# Redesigning a minibinder against a Nocardia DUF190 protein

The target is a DUF190 domain-containing protein from Nocardia.

Target sequence: MGATPVGEWQSAARLTVLLDEDDKWQHRPLYHEIVTRARDYGLAGASVWRGVEGYGSSSRIHTSRILDLADHLPVMVMVVDETARLRAFVTDNADLFAAVNVALSPVEVWLGAVR

Starting binder sequence: SDIAYLGLVFEGEDSDGNISKLKIRFRLEKKGDKWTVEVLGREFLNPGPSPIAISEAPEVAETAREWLLAKLN

Predicted complex (target, then binder):
């Protein structure tokens, strides 16, 4: 019998963007603009992770500062694609990323068996 | 110096429609007018499998740490 096609790991990168849910770009949610531009750039996809709960365990005077953070929870946008494509995406859209926290990390992705 | 602890819980939807939650815990310390932030740990709450799981990607917690640091200072 002939060889069965086998999936393989492929080198890629993950772009991780962390910003406030209330951040705006031209009166629209910034996280949505990032997702929209990623789609228009042809990136494989984006996932959005929302902060849904913040909590602190301090009884000191700075507790009000910590509780304010809990009221302004972050959004995390993650995109997995080729490293070069993600680097180009960030560079080409530097206006969006000027005030957000961004990281690019190596990953491997499983490509399933070819039909 | 003042010390506080903060947990942030993120919620995301996987490709099968299952809800996953990621908790990141921090230790915050104020020294003078500046805060420092240390990641204490991260864990999935209600985990499903994720081959490139957020819980196993320390740069996710580091990005959250940097976001917190910017908000505090």
């Amino acid at each position: 019998m002939g060889a069965t096609p086998v999936g393989e790991w492929q080198s890629a990168a993950r772009l991780t963007v962390l910003l406030d849910e209330d951040d705006k770009w031209q009166h629209r949610p910034l996280y949505h603009e990032i997702v929209t531009r990623a789609r228009d750039y042809g990136l494989a996809g984006a996932s959005v992770w929302r902060g849904v709960e913040g909590y602190g365990s301090s009884s000191r005077i700075h507790t009000s500062r910590i509780l304010d953070l809990a009221d302004h929870l972050p959004v995390m946008v993650m995109v997995v694609d080729e490293t070069a494509r993600l680097r180009a995406f960030v560079t080409d859209n530097a206006d969006l990323f000027a005030a957000v926290n961004v990281a690019l990390s190596p990953v491997e992705v499983w490509l399933g068996a070819v039909r | 110096s003042d010390i506080a602890y903060l947990g942030l819980v993120f919620e995301g939807e996987d490709s099968d429609g299952n809800i996953s939650k990621l908790k990141i815990r921090f230790r915050l310390e104020k020294k003078g007018d500046k805060w420092t932030v240390e990641v204490l740990g991260r864990e999935f709450l209600n985990p499903g499998p994720s081959p490139i799981a957020i819980s196993e990607a320390p740069e996710v917690a580091e990005t959250a740490r940097e976001w917190l640091l910017a908000k505090l200072n």

All structures and binding effects described here are computed, not measured.

## Mutant 1

E11A/F44L/E66R alters binder Glu11, which pairs its backbone with target Arg50 and rests against target Val52, along with two residues that graze target Trp49 and Asn101. Predicted binding is essentially unchanged, so the starting design remains the current lead. Ala11 keeps both contacts, plausibly because backbone pairing does not need a long side chain.

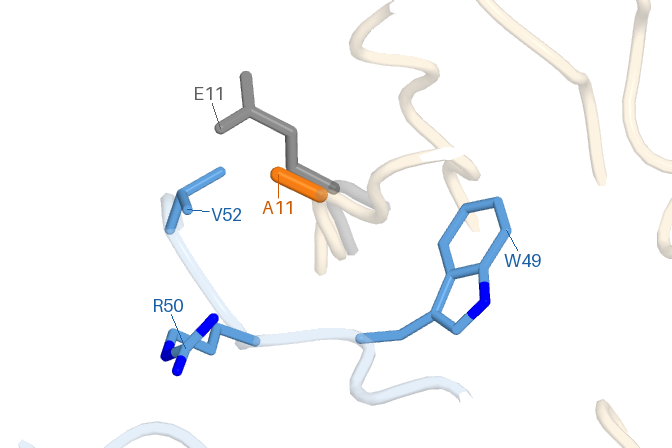
E11A, with the old side chain gray, the new one orange, and target Trp49, Arg50 and Val52 blue. In every panel, a dashed line is a polar contact in that particular model; the discussion ignores those that don't recur across predictions.

## Mutant 2

A64K/E66T/W67H changes the binder's helix. Trp67 lies against target Leu18 and Pro74 and hydrogen-bonds to target Asp20, while binder Ala64 and Glu66 make marginal contact. The mutant is predicted to bind worse. It cannot be placed reliably on the target, but a smaller, more polar ring and a new charge may suit the nonpolar surface around Leu18 poorly.

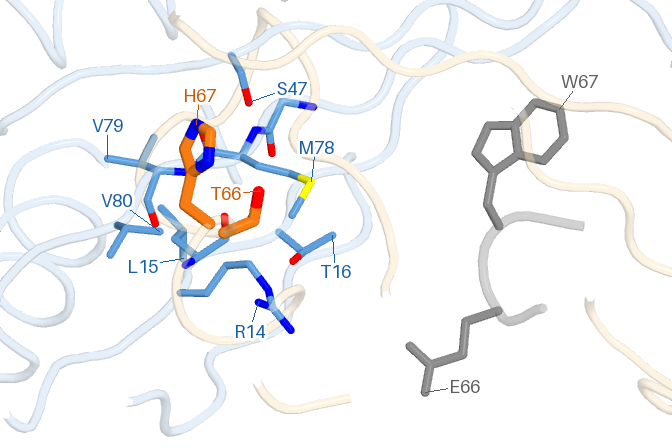
W67H and E66T superimposed on the current lead's pose, with target residues including Arg14, Thr16 and Met78.

## Mutant 3

E11Y/K30Q/E66T revisits binder Glu11 and Glu66 and replaces Lys30, which leans on target His62. Modelled binding is much weaker. No dependable bound structure emerges, so contacts cannot explain the loss.

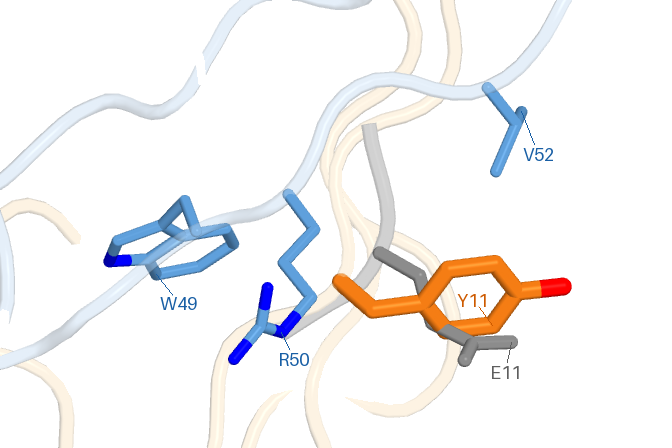
E11Y beside target Trp49, Arg50 and Val52.

## Mutant 4

G12V/L28A/E66D replaces three lightly engaged binder residues: Gly12 brushes target Val48 and Trp49, Leu28 target Ile66, and Glu66 target Asn101. This mutant is predicted to bind far more tightly and becomes the current lead.

Val12 now packs against Trp49, while Ala28 and Asp66 make no lasting contact, and binder Trp67 loses its bond to target Asp20. Valine offers the indole ring a nonpolar surface and favors a strand more than glycine does. It is the likeliest contributor, although the three replacements are not separated here.

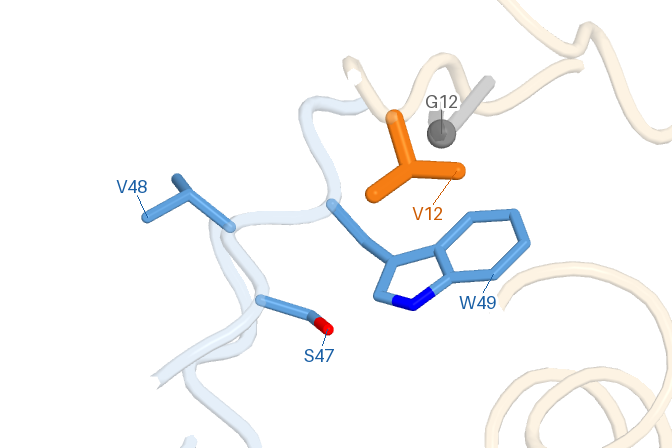
G12V beside target Ser47, Val48 and Trp49.

## Mutant 5

D2E/E59V/L68K removes binder Glu59, which forms a salt bridge with target Arg14 and a hydrogen bond with target Thr16. Binder Asp2 touches target Ile61, and binder Leu68 skims target Leu69. The prediction is far worse binding, with no well-defined complex. Valine can make neither of Glu59's polar interactions, which may account for part of the loss.

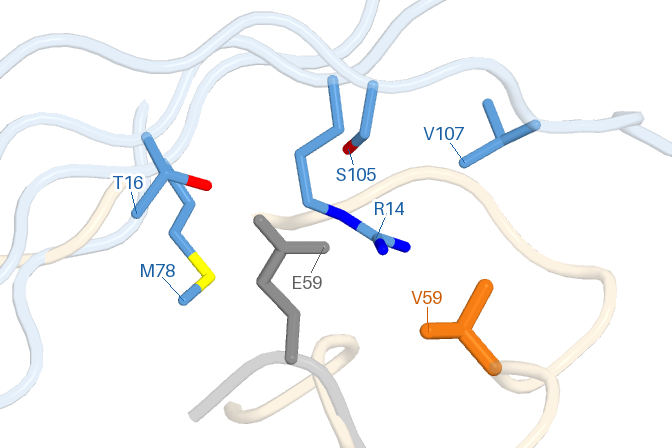
E59V superimposed on the current lead's pose, with target residues including Arg14, Thr16 and Met78.

## Mutant 6

In L6I/S55K/A64D, the binder gives up Leu6, which sits against target Ile66, and Ser55 and Ala64, which just reach target Arg14 and Met76. It is predicted to bind much more weakly. Its placement is uncertain, but a lysine near arginine and a carboxylate near methionine are both plausible liabilities.

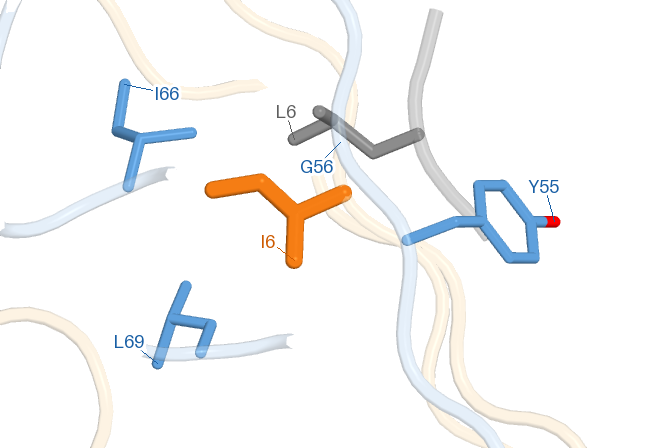
L6I near target Tyr55, Ile66 and Leu69.

## Mutant 7

F10N/E13N/L72I replaces binder Phe10, whose ring nestles among target Trp49, Arg50, Gly51, Pro74 and Met76. Binder Glu13 grazes target Val48, and the backbone of binder Leu72 bonds to target Arg65. Predicted binding is far worse.

Asn10 retains only the Trp49 contact. Asn13 gains backbone pairing with Val48 and Ile72 meets target Ile66, but these additions probably cannot repay the loss of a well-enclosed aromatic ring.

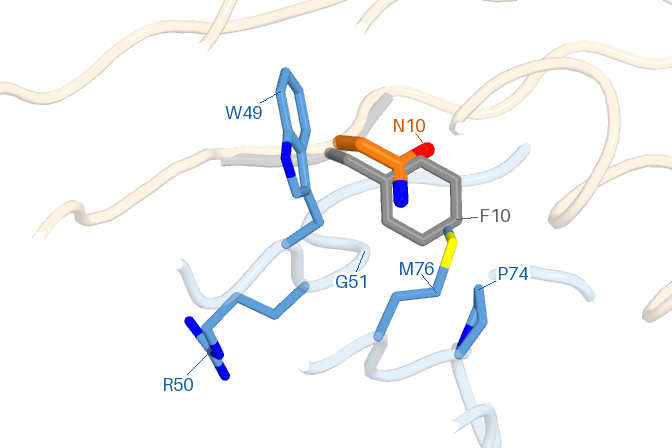
F10N among target Trp49, Pro74 and Met76.

## Mutant 8

G7D/V9I/E56H involves binder Gly7 and Val9, whose backbones pair with target Tyr55 and with target Val52 and Glu53, respectively. Binder Glu56 hydrogen-bonds to target Ser47 and Trp49. The mutant is predicted to bind about as well as the current lead and is not kept.

Strand pairing survives. Asp7 gains a hydrogen bond to Tyr55 as binder Lys23 loses one, and His56 bonds to target Arg14 in place of Ser47 and Trp49. These exchanges may roughly cancel.

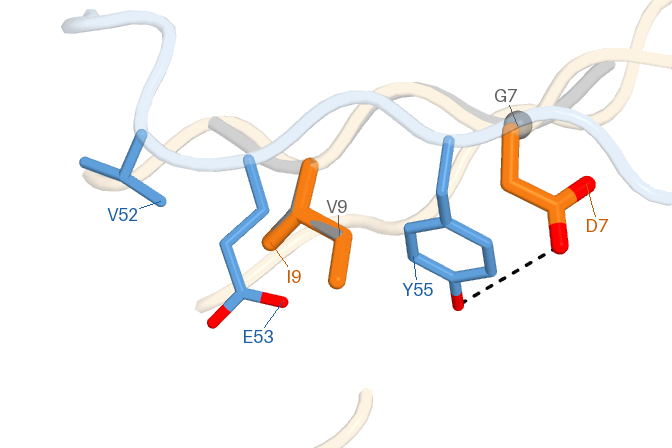
V9I and G7D alongside target Val52, Glu53 and Tyr55.

## Mutant 9

D2S/V12T/F44N changes binder Asp2, next to target Ile61, and binder Val12 and Phe44, which touch target Trp49 closely and faintly, respectively. Binding is predicted to be much weaker.

Thr12 still meets Trp49 and adds a hydrogen bond to the backbone of target Val48. However, binder Ala53 leaves Trp49, and binder Glu56 loses its bonds to target Ser47 and Trp49. Added polarity near the indole may unsettle the neighboring helix contacts.

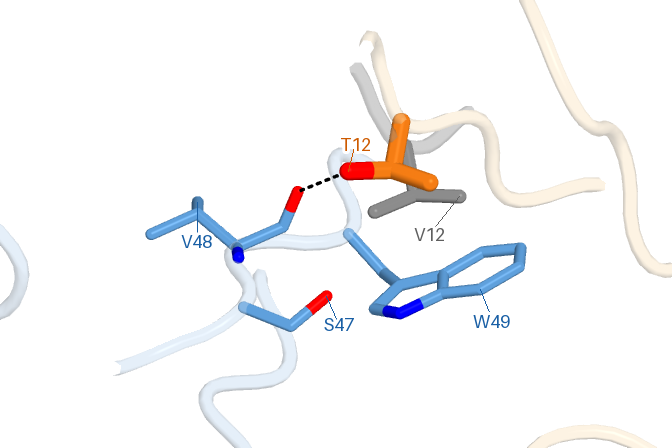
V12T beside target Ser47, Val48 and Trp49.

## Mutant 10

D2M/L6V/K23F replaces the binder residues lying against target Ile61, Ile66 and Tyr55, respectively, with Lys23 also hydrogen-bonding to that tyrosine. The mutant is predicted to bind far worse, and its position on the target is unresolved. Valine's shorter reach or phenylalanine's inability to donate that bond could contribute.

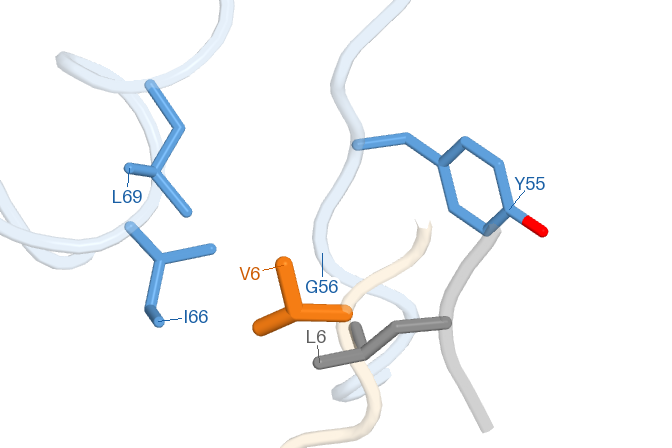
L6V near target Tyr55, Ile66 and Leu69.

## Mutant 11

V9I/V12G/T63V alters three binder packing sites: Val9 on target Val52 and Glu53, Val12 on target Trp49, and Thr63 on target Leu18 and Met76. Much weaker binding is predicted.

Ile9 keeps its contacts, Val63 trades Met76 for target Asn101, and Gly12 hardly reaches Trp49. Binder Ala53 and Glu56 suffer the same losses as in mutant 9. Since V9I is tolerated in mutant 8, suspicion falls mainly on V12G, though T63V may share the blame.

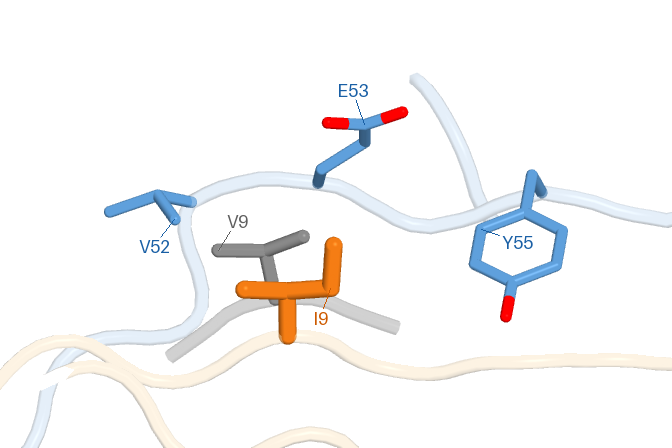
V9I alongside target Val52, Glu53 and Tyr55.

## Mutant 12

D2G/I52V/V60Q includes binder Val60, seated among target Trp49, Met76 and Met78. Binder Asp2 contacts target Ile61, and binder Ile52 brushes target Ser47. This mutant is predicted to bind worse. Gly2 nearly loses Ile61, while Gln60 keeps all three neighbors. An amide is probably a poor match for that oily patch, since burying it means giving up bonds to water.

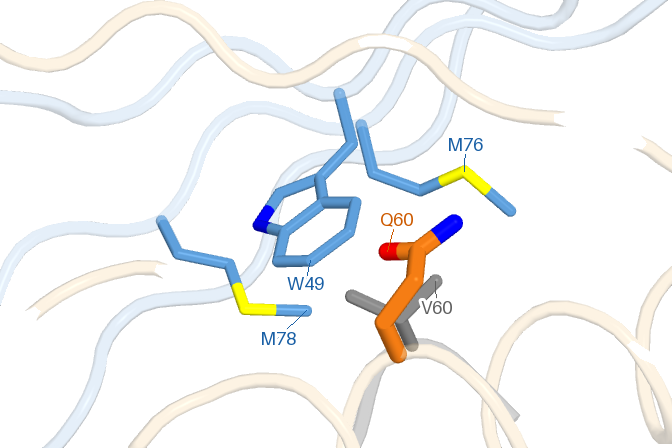
V60Q among target Trp49, Met76 and Met78.

## Mutant 13

Y5F/V12E/L22F changes binder Tyr5, whose backbone pairs with target Ser57, and binder Val12 and Leu22, both against target Trp49. Computed binding is far weaker.

Phe5 preserves the pairing, Phe22 also reaches target Met76, and Glu12 bonds to target Ser47. Yet binder Ala53 again leaves Trp49, and binder Glu56 loses both hydrogen bonds. Three mutants lacking Val12 share this pattern, suggesting that valine helps seat the helix against Trp49.

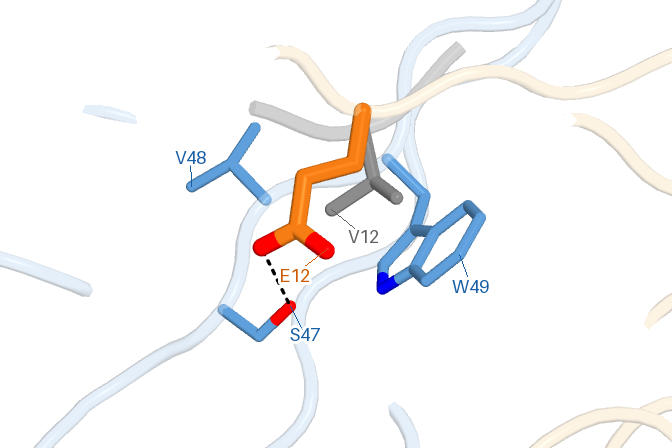
V12E beside target Ser47, Val48 and Trp49.

## Mutant 14

G48N/E56D/K71Q shortens binder Glu56, the partner of target Ser47 and Trp49. Binder Gly48 lies in a loop without stable target contact, while binder Lys71 touches target Leu69 and makes a backbone bond to target Arg65. The mutant is predicted to bind more tightly and becomes the current lead.

Asp56 keeps both hydrogen bonds and forms a salt bridge with target Arg14 as binder Glu59 loses its own. Binder Ser55 also gains a bond to Arg14. Contacts at binder positions 48 and 71 are unchanged, so this compact polar network is the likely, though unproven, source of the gain.

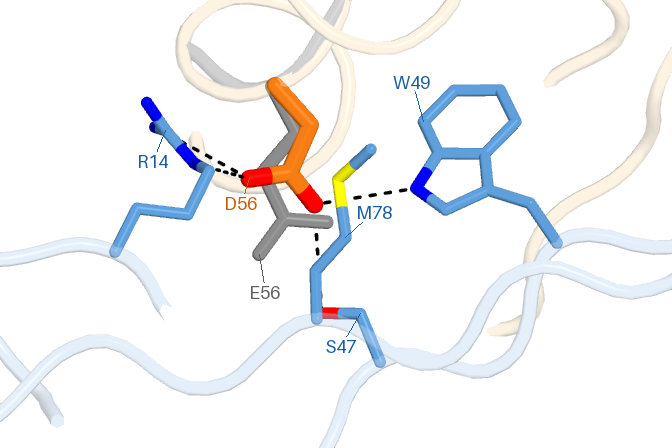
E56D among target Arg14, Ser47, Trp49 and Met78.

## Mutant 15

V9T/D56T/E59N replaces binder Asp56 and Glu59, both in contact with target Arg14, and binder Val9, beside target Val52 and Glu53. Predicted binding is worse. Thr9 keeps its backbone pairing but packs only against Val52. Thr56 still bonds to target Trp49, but its links to target Arg14 and Ser47 are gone. Asn59 bonds to target Thr16, which probably cannot offset the removal of both acids beside the arginine.

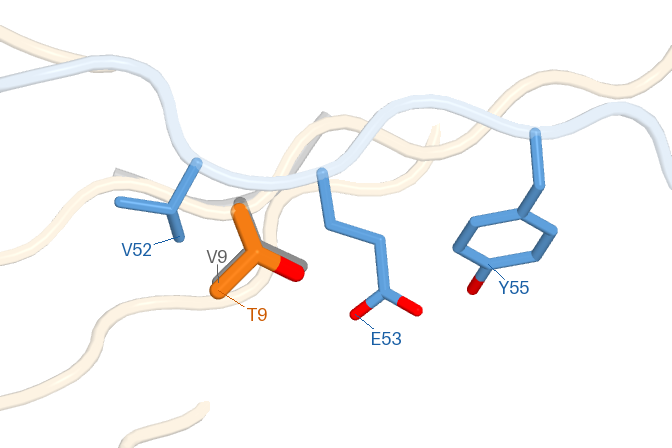
V9T alongside target Val52, Glu53 and Tyr55.

## Mutant 16

V9L/L22M/D56W again changes binder Val9 and the salt-bridging Asp56, together with Leu22, which rests on target Trp49. The mutant is predicted to bind far more weakly. Leu9 and Met22 preserve their predecessors' contacts. Trp56 extends to target Val79 and Val80 but makes none of the aspartate's polar bonds, and binder Ser55 loses its bonds to target Arg14. Extra bulk appears to be a poor substitute for that network.

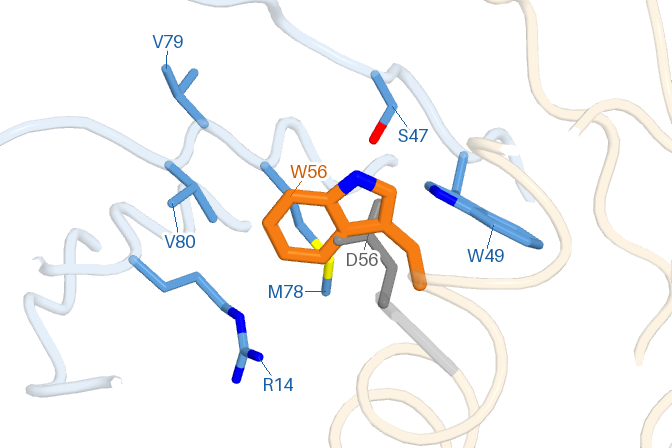
D56W with target residues including Arg14, Trp49, Val79 and Val80.

## Mutant 17

A4Q/V60Y/Q71W enlarges three binder residues: Ala4, just touching target Ile66; Val60, on target Trp49, Met76 and Met78; and Gln71, beside target Arg65 and Leu69. The prediction is much worse binding.

Gln4 settles against Ile66, and Trp71 adds contacts with target Asp68 and His72. However, Tyr60 loses Met78, binder Ser55 releases target Arg14, and binder Asp56 releases target Ser47. Tyrosine may be too large for this site, shifting the helix.

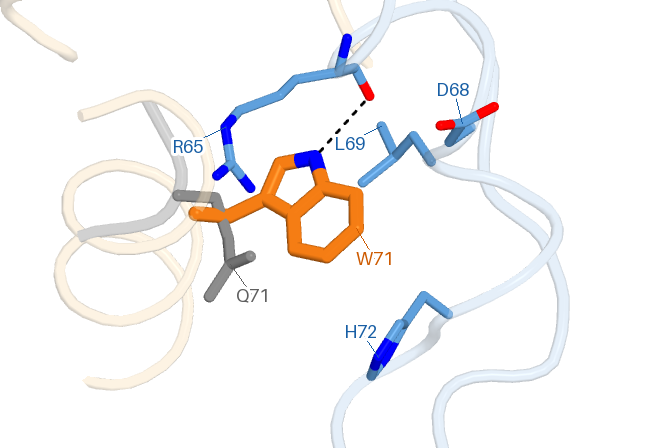
Q71W beside target Arg65, Asp68, Leu69 and His72.

## What the target wants from a binder

The best design is mutant 14, which carries G12V/L28A/G48N/E56D/E66D/K71Q. It is predicted to bind far more tightly than the starting design, through a confidently modelled interface.

Final binder sequence: SDIAYLGLVFEVEDSDGNISKLKIRFRAEKKGDKWTVEVLGREFLNPNPSPIAISDAPEVAETARDWLLAQLN

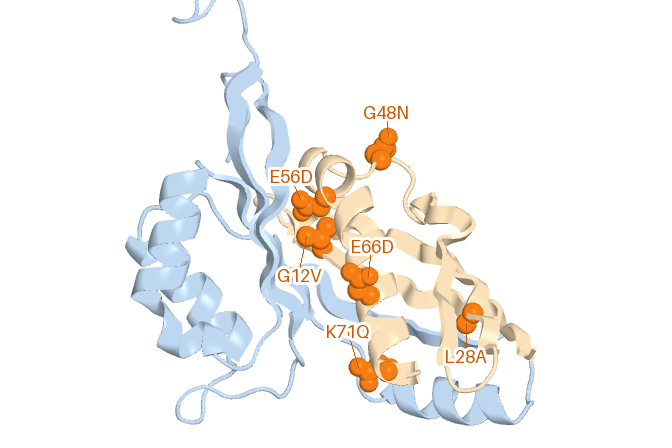
The final complex, with the target pale blue, the binder pale orange, and side chains that differ from the start as orange spheres.

The predictions favor a binder strand whose positions 5, 7, 9 and 11 pair with the target backbone between Arg50 and Ser57. Side chains at 7, 9 and 11 allow some variation. Around target Trp49, Met76 and Met78, they favor fitted nonpolar groups on the binder: aromatic Phe10 and compact Val12 and Val60, supported by Leu22. Beside these, a short acid at binder position 56 links target Arg14, Ser47 and Trp49, while farther along the helix Trp67 covers target Leu18 and Pro74.

Because replacements come in groups, each preference is an inference. The predictions argue against polar residues at binder positions 10, 12 and 60, glycine at 12, very large rings at 56 or 60, charge at 64, and stripping away the acids that face target Arg14.